Tuning a nanobody against a lipocalin-like protein

The target was a lipocalin-like domain-containing protein from Cytophagales. Its binding site was formed mainly by strands and their adjoining loops.

Target sequence: MNLIGNWQKTTDSECGKKYPAAIQFKANGLYEAQGDPKAAVHPTWDVGTFKLKHDTVSLSTSNDAVIDYQASEEAGTLTFRDPEGCTVAYRRL

Starting nanobody: QVQLVESGGGLVQAGGSLRLSCAASGSVSSIGGTGWYRQAPGKQRDFLAVIRGSGTTLYADSVKGRFTISRDNAKNTAYLQMNSLKVEDTAVYYCAAASKSYPRFSYWGQGTQVTVSS

Predicted complex (target, then binder):
Amino acid sequence: MNLIGNWQKTTDSECGKKYPAAIQFKANGLYEAQGDPKAAVHPTWDVGTFKLKHDTVSLSTSNDAVIDYQASEEAGTLTFRDPEGCTVAYRRL
Amino acid sequence: QVQLVESGGGLVQAGGSLRLSCAASGSVSSIGGTGWYRQAPGKQRDFLAVIRGSGTTLYADSVKGRFTISRDNAKNTAYLQMNSLKVEDTAVYYCAAASKSYPRFSYWGQGTQVTVSS
């Protein structure tokens, strides 16, 4: 699984609305949410660091929280499952 | 509720320095991280730096080595020291804060203009 790059959300679930429309994972270990200029609400992920261990992506967020996601990649689709069971999917741009 | 007020913007020559301040008021004990963004005309708002509750700092590559974020907890104020300024640093600079309970910047200042002349 290679997180590095730019990703666009493909799911339209109610629980997934809090996650960004686009996200970049950078080689320097940072992630950044890329804004939707039409969005009225800032997303849950805005900026921080990430680590990947097996199928767990750990985000260390702007408020110093660490949140673990179960992640998988298949056919250019990256899927995250949050601790509450919400699934959100992204395609590589 | 948290209110953020930026100050210290202005006109500066290329190669110069400027220090921005972000004063927080209201429920300041709820702040878990404070950061700086900037927005130039016609561009998206860009991340610059964050200082988190742990004291850990993160910087965008474009400003690493030139900009330093710090905070004074007694004054509830964060600072952005900007050195070796370039014309491309011209933008409106925004302070932002994340609460301890929610992992996003939810509070934003009004912005302060920084203009770097050649």

Every structure and binding outcome here was computed, and none was measured. Residues are numbered sequentially along each chain, without an antibody numbering scheme.

On the target, Leu30, Val47, Gly48 and Thr49 formed an uncharged strand surface. The site also took in the stretch from His42 to Asp46 and a polar segment from Ser60 to the acidic Asp64. The starting nanobody met it with CDR2, CDR3 and several framework residues. Each round mutated the best nanobody so far, called the reference, and was judged against it.

1. Gly53Ser+Arg104Lys changed a CDR2 glycine that grazed target Asp64 and a CDR3 arginine that lay against target His42, Pro43 and Thr44, hydrogen-bonding to the His42 backbone. Predicted engagement of the target persisted almost unchanged, and the starting design remained the reference. Ser53 still only grazed Asp64, while Lys104 retained just the Thr44 contact. The arginine's additional contacts therefore seemed dispensable in this pose.

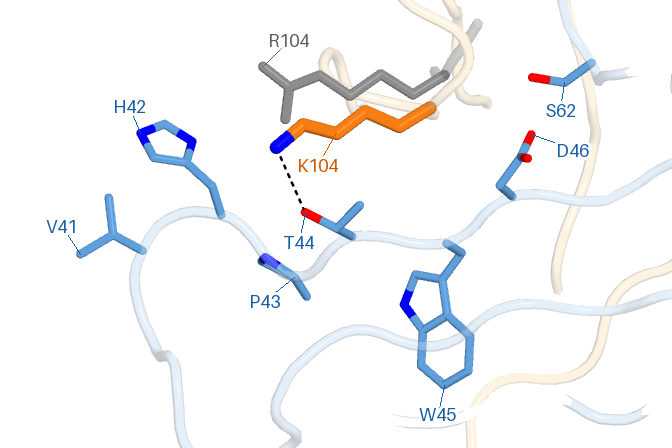
Arg104Lys near target His42, Pro43 and Thr44, with the old side chain gray, the new one orange and target residues blue. Throughout, dashed lines are the polar contacts of just the one model drawn; a bond that most other predictions lack is treated as absent in the text.

2. Ser54Tyr+Ser99Asn replaced two serines. Ser54 in CDR2 had hydrogen-bonded to target Asp64 through backbone and side chain, and Ser99 in CDR3 to target Asn63 through its backbone. Taken as a pair, the mutations appeared roughly binding-neutral in the model and were not kept. Tyr54 preserved the backbone bond and rested against Asp64, Asn99 scarcely reached Asn63, and binder Val50 met target Val47. New packing may have offset the lost hydrogen bonds.

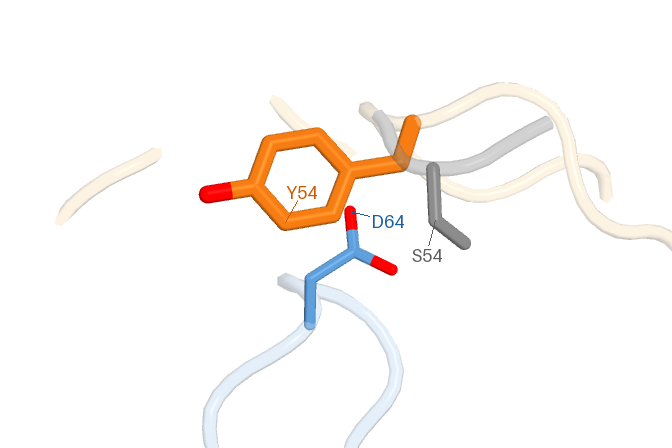
Ser54Tyr beside target Asp64.

3. Ser54Thr+Leu58Ala altered the serine bonded to target Asp64 and a CDR2 leucine that covered target Leu30, Gly48 and Thr49. The main finding was a greatly weakened predicted interaction, and the pair was discarded. No reliable complex emerged. Since threonine keeps a hydroxyl whereas alanine removes most of leucine's nonpolar surface, position 58 was the likelier cause, although this round did not separate them.

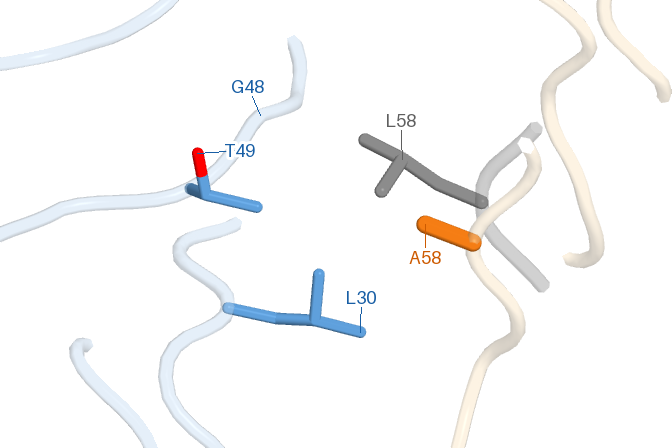
Leu58Ala beside target Leu30, Gly48 and Thr49.

4. Arg52Lys+Ala98His+Ser101Gly spanned CDR2 and CDR3. Arg52 had hydrogen-bonded to target Ser60 and the Thr61 backbone, lain against Ser62 and Asp64, and formed a salt bridge with the latter. Ala98 had only brushed target Ser62 and Asn63, as Ser101 had Asn63. Next to the reference, the variant was predicted to bind better, and it became the new reference. Lys52 kept the hydrogen bonds without the salt bridge, while His98 bonded to target Ser62 and contacted Trp45 and Asn63. The pose shifted, bringing binder Tyr37, Ala96 and Trp108 onto target Trp45 at the cost of backbone bonds to Asn63. Histidine plausibly filled space that alanine left empty, but the gain could not be assigned to any one mutation.

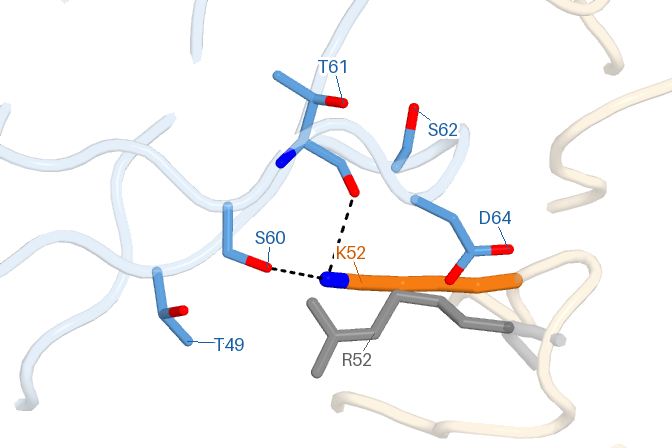
Arg52Lys among target Ser60, Thr61, Ser62 and Asp64.

5. Ser106Thr added a methyl group to a CDR3 serine that touched target Pro43 and hydrogen-bonded to the Thr44 backbone. Incorporating it was expected to reduce affinity, so serine stayed. Thr106 lay against target Trp45 instead. Binder Ala96 lost that tryptophan and His98 lost its bond to target Ser62, although binder Arg104 gained bonds to target Thr61 and Asn63. The branched side chain may have pushed CDR3 into a less favorable arrangement.

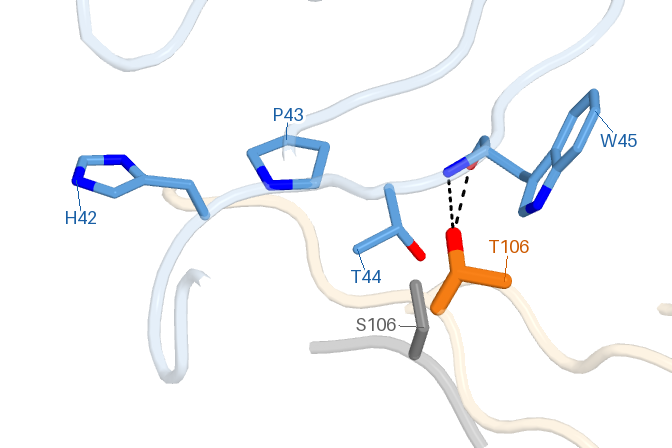
Ser106Thr near target Pro43, Thr44 and Trp45.

6. Leu58Gly removed the side chain covering target Leu30, Gly48 and Thr49. Modelled engagement of the target waned sharply, and the reference stood. The nanobody could no longer be placed with confidence. This single mutation showed that position 58 mattered, probably because leucine buries the shallow surface around target Gly48, although glycine could also have loosened the binder's backbone.

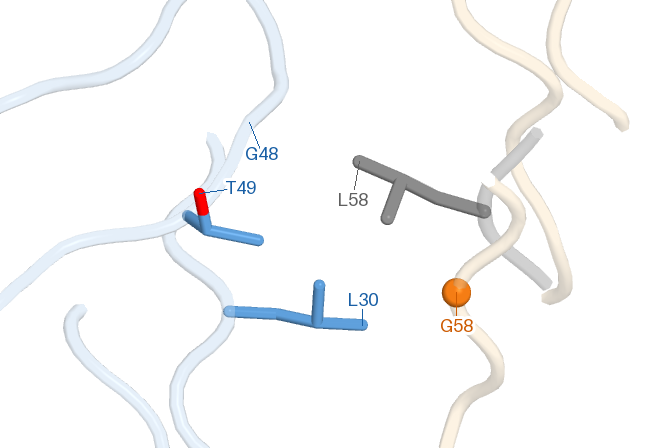
Leu58Gly beside target Leu30, Gly48 and Thr49.

7. Phe105Leu replaced a CDR3 ring that had touched target Asp46 and Val47 at the start but had no consistent target contact in the current reference. Taken on its own, it appeared to disfavor predicted binding strongly and was dropped. Leu105 reached target Ala40, while binder Tyr37, Ala96 and His98 all lost their packing against target Trp45. The phenylalanine may have acted indirectly, bracing the residues that met the target.

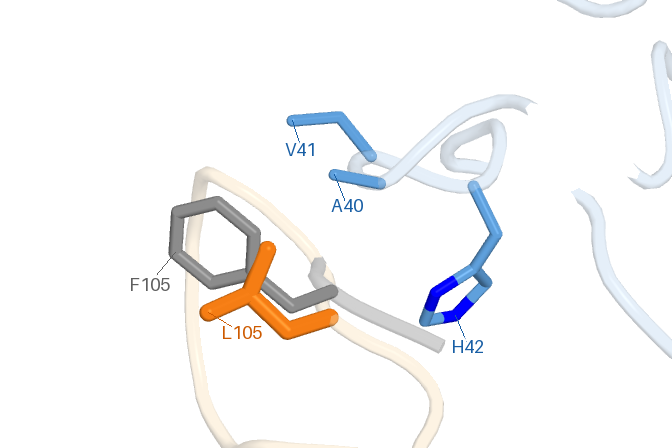
Phe105Leu near target Ala40, Val41 and His42.

8. Gly33Trp+Val50Phe+His98Val changed every CDR. Gly33 had skimmed target Trp45 and Ser62, Val50 had rested on Trp45, and His98 had contacted target Trp45 and Asn63 while bonding to Ser62. The essential result was a far weaker computed interaction, and none of the mutations was retained. There was no dependable pose to inspect. The large new rings may have crowded the interface, and valine could not supply histidine's hydrogen bond, but these effects were not separable.

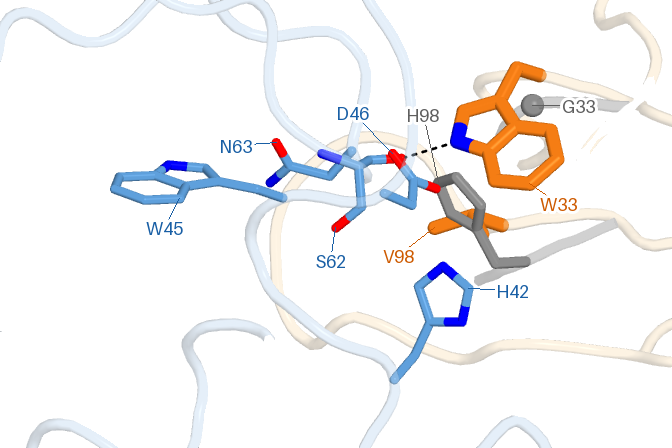
His98Val and Gly33Trp near target Trp45, Ser62 and Asn63.

9. Gly53Asn+Ser99Asp changed a glycine whose backbone now bonded to target Asp64 and a serine that by now only skirted target Asn63. Compared with the reference, this variant bound better in the prediction and took its place. Asn53 kept the backbone bond, and the backbones of Asp99 and binder Lys100 bonded to Asn63. The pose shifted again, and binder Tyr37, Ala96 and His98 left target Trp45. Binder Phe105 paired backbone to backbone with that tryptophan, and His98 bonded to target Asp46. Better backbone pairing may have explained the gain, with neither mutation's share established.

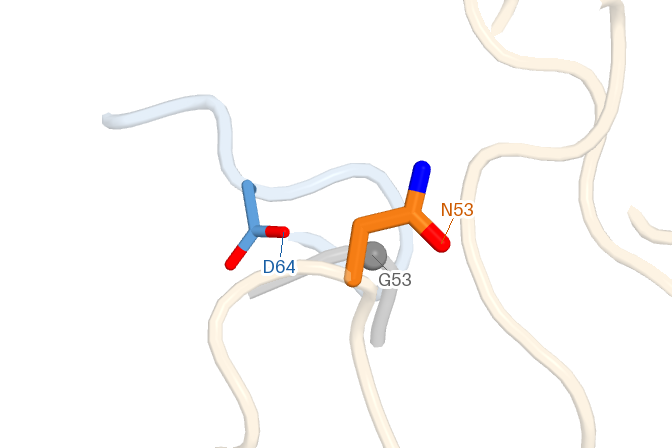
Gly53Asn beside target Asp64.

10. Ser54Gly+Leu58Ile+Tyr102Arg altered the serine bonded to target Asp64, the leucine over target Leu30, Gly48 and Thr49, and a CDR3 tyrosine at the fringe of target Asn63. Incorporating the set was predicted to reduce affinity greatly, so it was rejected. No trustworthy complex resulted. Losing the serine hydroxyl, or moving the branch at position 58 nearer the backbone, could have spoiled the CDR2 fit, though the new arginine could not be excluded.

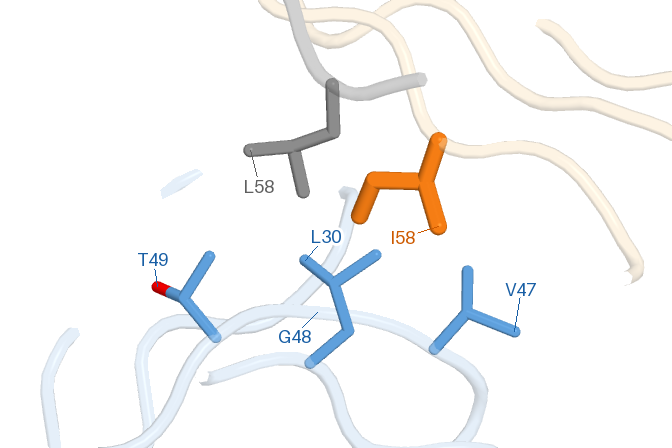
Leu58Ile near target Leu30, Val47, Gly48 and Thr49.

11. Asn53Arg replaced the recently acquired asparagine, which bonded to target Asp64 through its backbone. Predicted engagement of the target intensified greatly, and the variant became the reference. Arg53 made the same backbone bond. Elsewhere, the backbone of binder Gly33 bonded to target Asn63, Phe47 met target Glu32 and Val50 met target Ser62, while binder His98 and Lys100 lost their respective bonds to target Asp46 and Asn63. A positive charge near Asp64 may have helped, but no salt bridge appeared, and the residue's own contacts did not explain so large a gain.

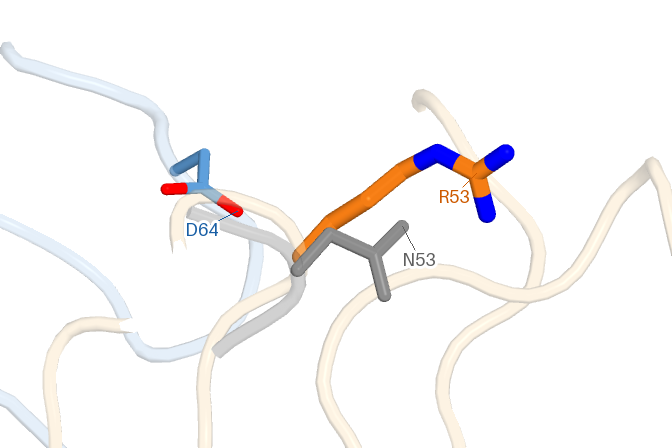
Asn53Arg beside target Asp64.

12. Gly32Leu enlarged a CDR1 residue that lightly touched target Asn63. By itself, the mutation appeared to disfavor binding heavily in the model, and glycine was kept. The variant settled into no convincing pose. There may have been no room for a nonpolar side chain beside this polar target loop, or CDR1 may have needed a backbone shape that only glycine adopts readily.

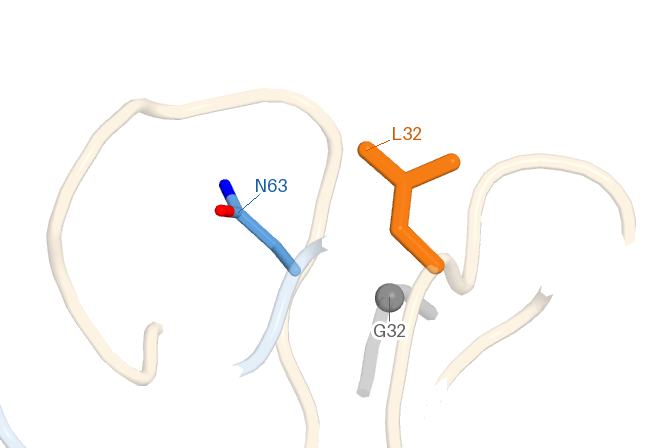
Gly32Leu beside target Asn63.

13. Lys52Tyr exchanged the lysine that hydrogen-bonded to target Ser60 and the Thr61 backbone while lying along Ser62 and Asp64. The point to note was that it severely weakened the predicted interaction, so lysine remained. No credible placement was found. A rigid, neutral ring probably could not reproduce the way a flexible, positively charged side chain reached these oxygen atoms.

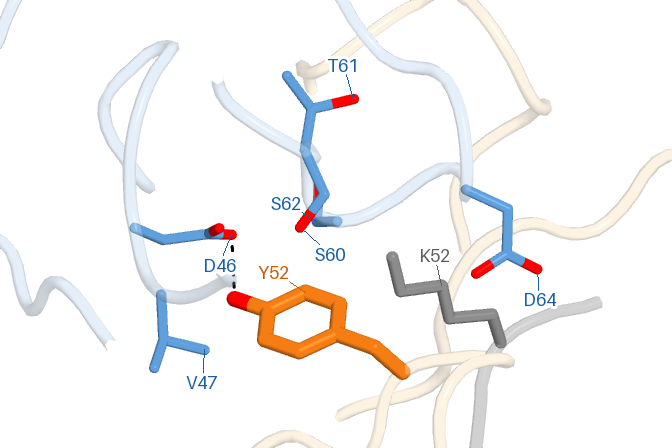
Lys52Tyr among target Ser60, Thr61, Ser62 and Asp64.

14. Lys52Thr+Pro103Glu changed the same lysine, bonded to target Ser60 and Thr61, and a CDR3 proline in marginal contact with target Lys18, Trp45 and Asp46. Beside the reference, the variant was modelled to bind far worse and was set aside. Thr52 bonded to target Asp64 but no longer to Ser60 or Thr61. Glu103 bonded to target Thr61 but placed its negative charge near Asp46. Both shorter reach and charge repulsion were plausible penalties.

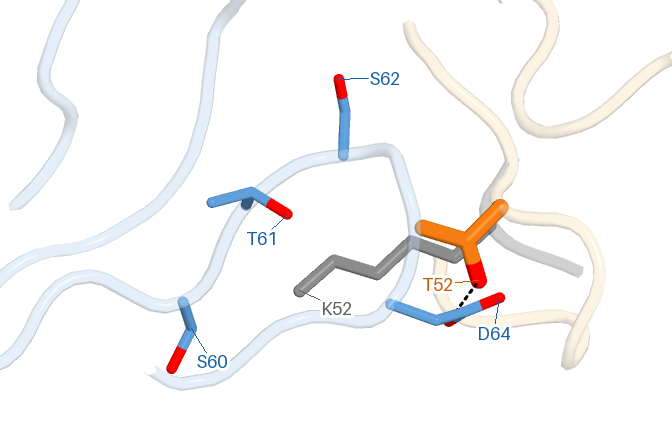
Lys52Thr among target Ser60, Thr61, Ser62 and Asp64.

15. Lys52Met+His98Ser+Arg104Leu replaced the lysine bonded to target Ser60 and Thr61, the histidine bonded to target Ser62 and touching Asn63, and an arginine now resting on target Trp45. Incorporating them was expected to cut affinity steeply, and the reference was unchanged. The complex was too uncertain to show contacts. Methionine approaches lysine's length but lacks its amino group, which suggested that reach alone was insufficient, although either CDR3 mutation could also have been responsible.

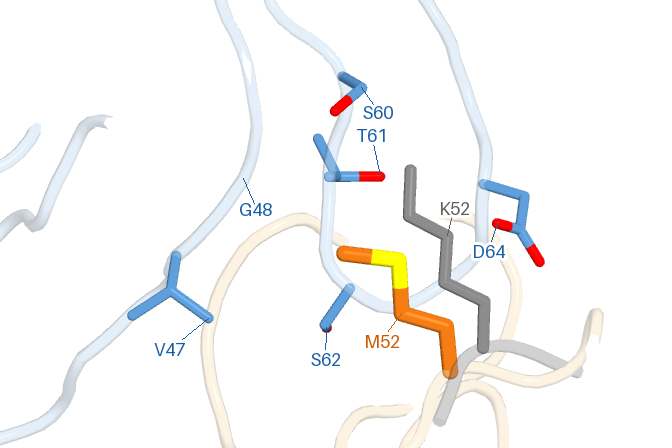
Lys52Met near target Ser60, Thr61, Ser62 and Asp64.

16. Lys52Thr, now alone, again removed the amino group bonded to target Ser60 and Thr61. Computed engagement of the target fell sharply, and the mutation was not adopted. Thr52 still touched target Ser62 and bonded to Asp64, but binder Tyr37, Arg45 and Leu58 lost interactions with target Thr44, His42 and Leu30, respectively. Threonine was thus damaging even without Pro103Glu. A bond to Asp64 apparently could not substitute for those to Ser60 and Thr61.

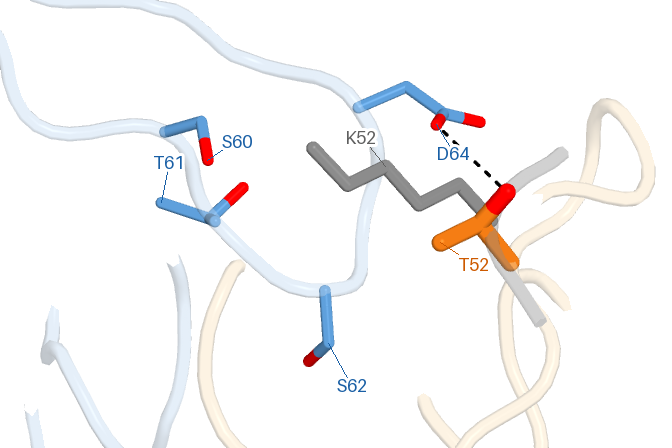
Lys52Thr beside target Ser60, Thr61, Ser62 and Asp64.

17. Lys52Arg+His98Pro restored the original arginine in place of the lysine bonded to target Ser60 and Thr61, and removed the histidine bonded to target Ser62. Taken together, the mutations appeared to disfavor predicted binding strongly and were not kept. Arg52 made lysine's hydrogen bonds and regained the salt bridge to target Asp64. Pro98 touched target Ser62 and Asn63 without bonding, and binder Gly33 and Val50 lost their holds on that loop. Proline, which restricts the backbone and donates no hydrogen bond, was the likelier cause, though it was not tested alone.

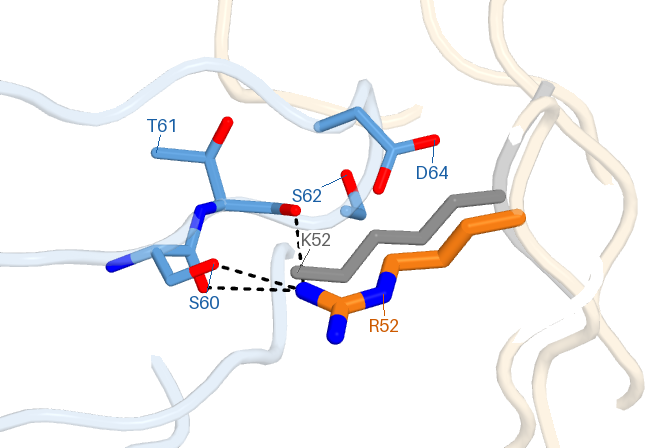
Lys52Arg among target Ser60, Thr61, Ser62 and Asp64.

The best design was the reference from round 11, which differed from the start by Arg52Lys+Gly53Arg+Ala98His+Ser99Asp+Ser101Gly. It was predicted to bind far better than the starting nanobody, with a confidently modelled interface.

Final nanobody: QVQLVESGGGLVQAGGSLRLSCAASGSVSSIGGTGWYRQAPGKQRDFLAVIKRSGTTLYADSVKGRFTISRDNAKNTAYLQMNSLKVEDTAVYYCAAHDKGYPRFSYWGQGTQVTVSS

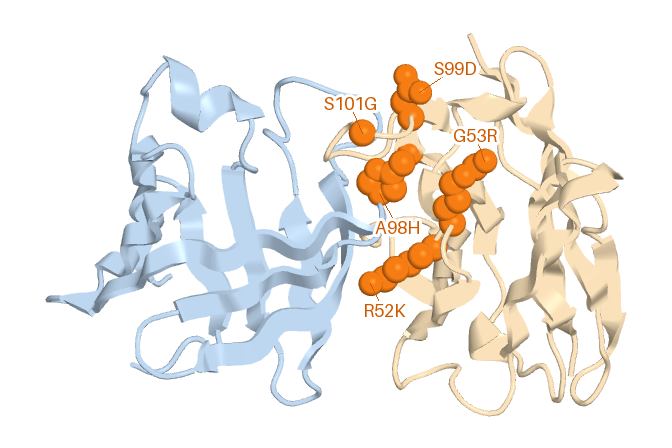
The final complex, with the target pale blue, the binder pale orange and the side chains that differ from the start as orange spheres.

The predictions favored a binder that held the target's Ser60 to Asp64 segment with hydrogen bonds while covering the neighboring strands with nonpolar side chains. In CDR2, this meant a long, positive donor at position 52, lysine in the best design, and leucine at 58 over target Leu30, Gly48 and Thr49. Arginine at 53 gave the only gain traced to a single mutation. Ser54 bonded to target Asp64, although tyrosine seemed tolerated there.

In CDR3, the favored design had His98 bonded to target Ser62, the Asp99 backbone bonded to target Asn63, and glycine at 101, each acquired alongside other mutations. Phenylalanine was preferred to leucine at 105, and serine to threonine at 106. Framework residues Tyr37, Arg45, Phe47, Asp61 and Trp108 also met the target but were never varied.

The predictions disfavored shortening Leu58, putting a short or aromatic residue at 52, and adding bulk at Gly32. With less certainty, because the mutations came in combinations, they also argued against large rings at 33 and 50, proline at 98, and a negative charge beside target Asp46.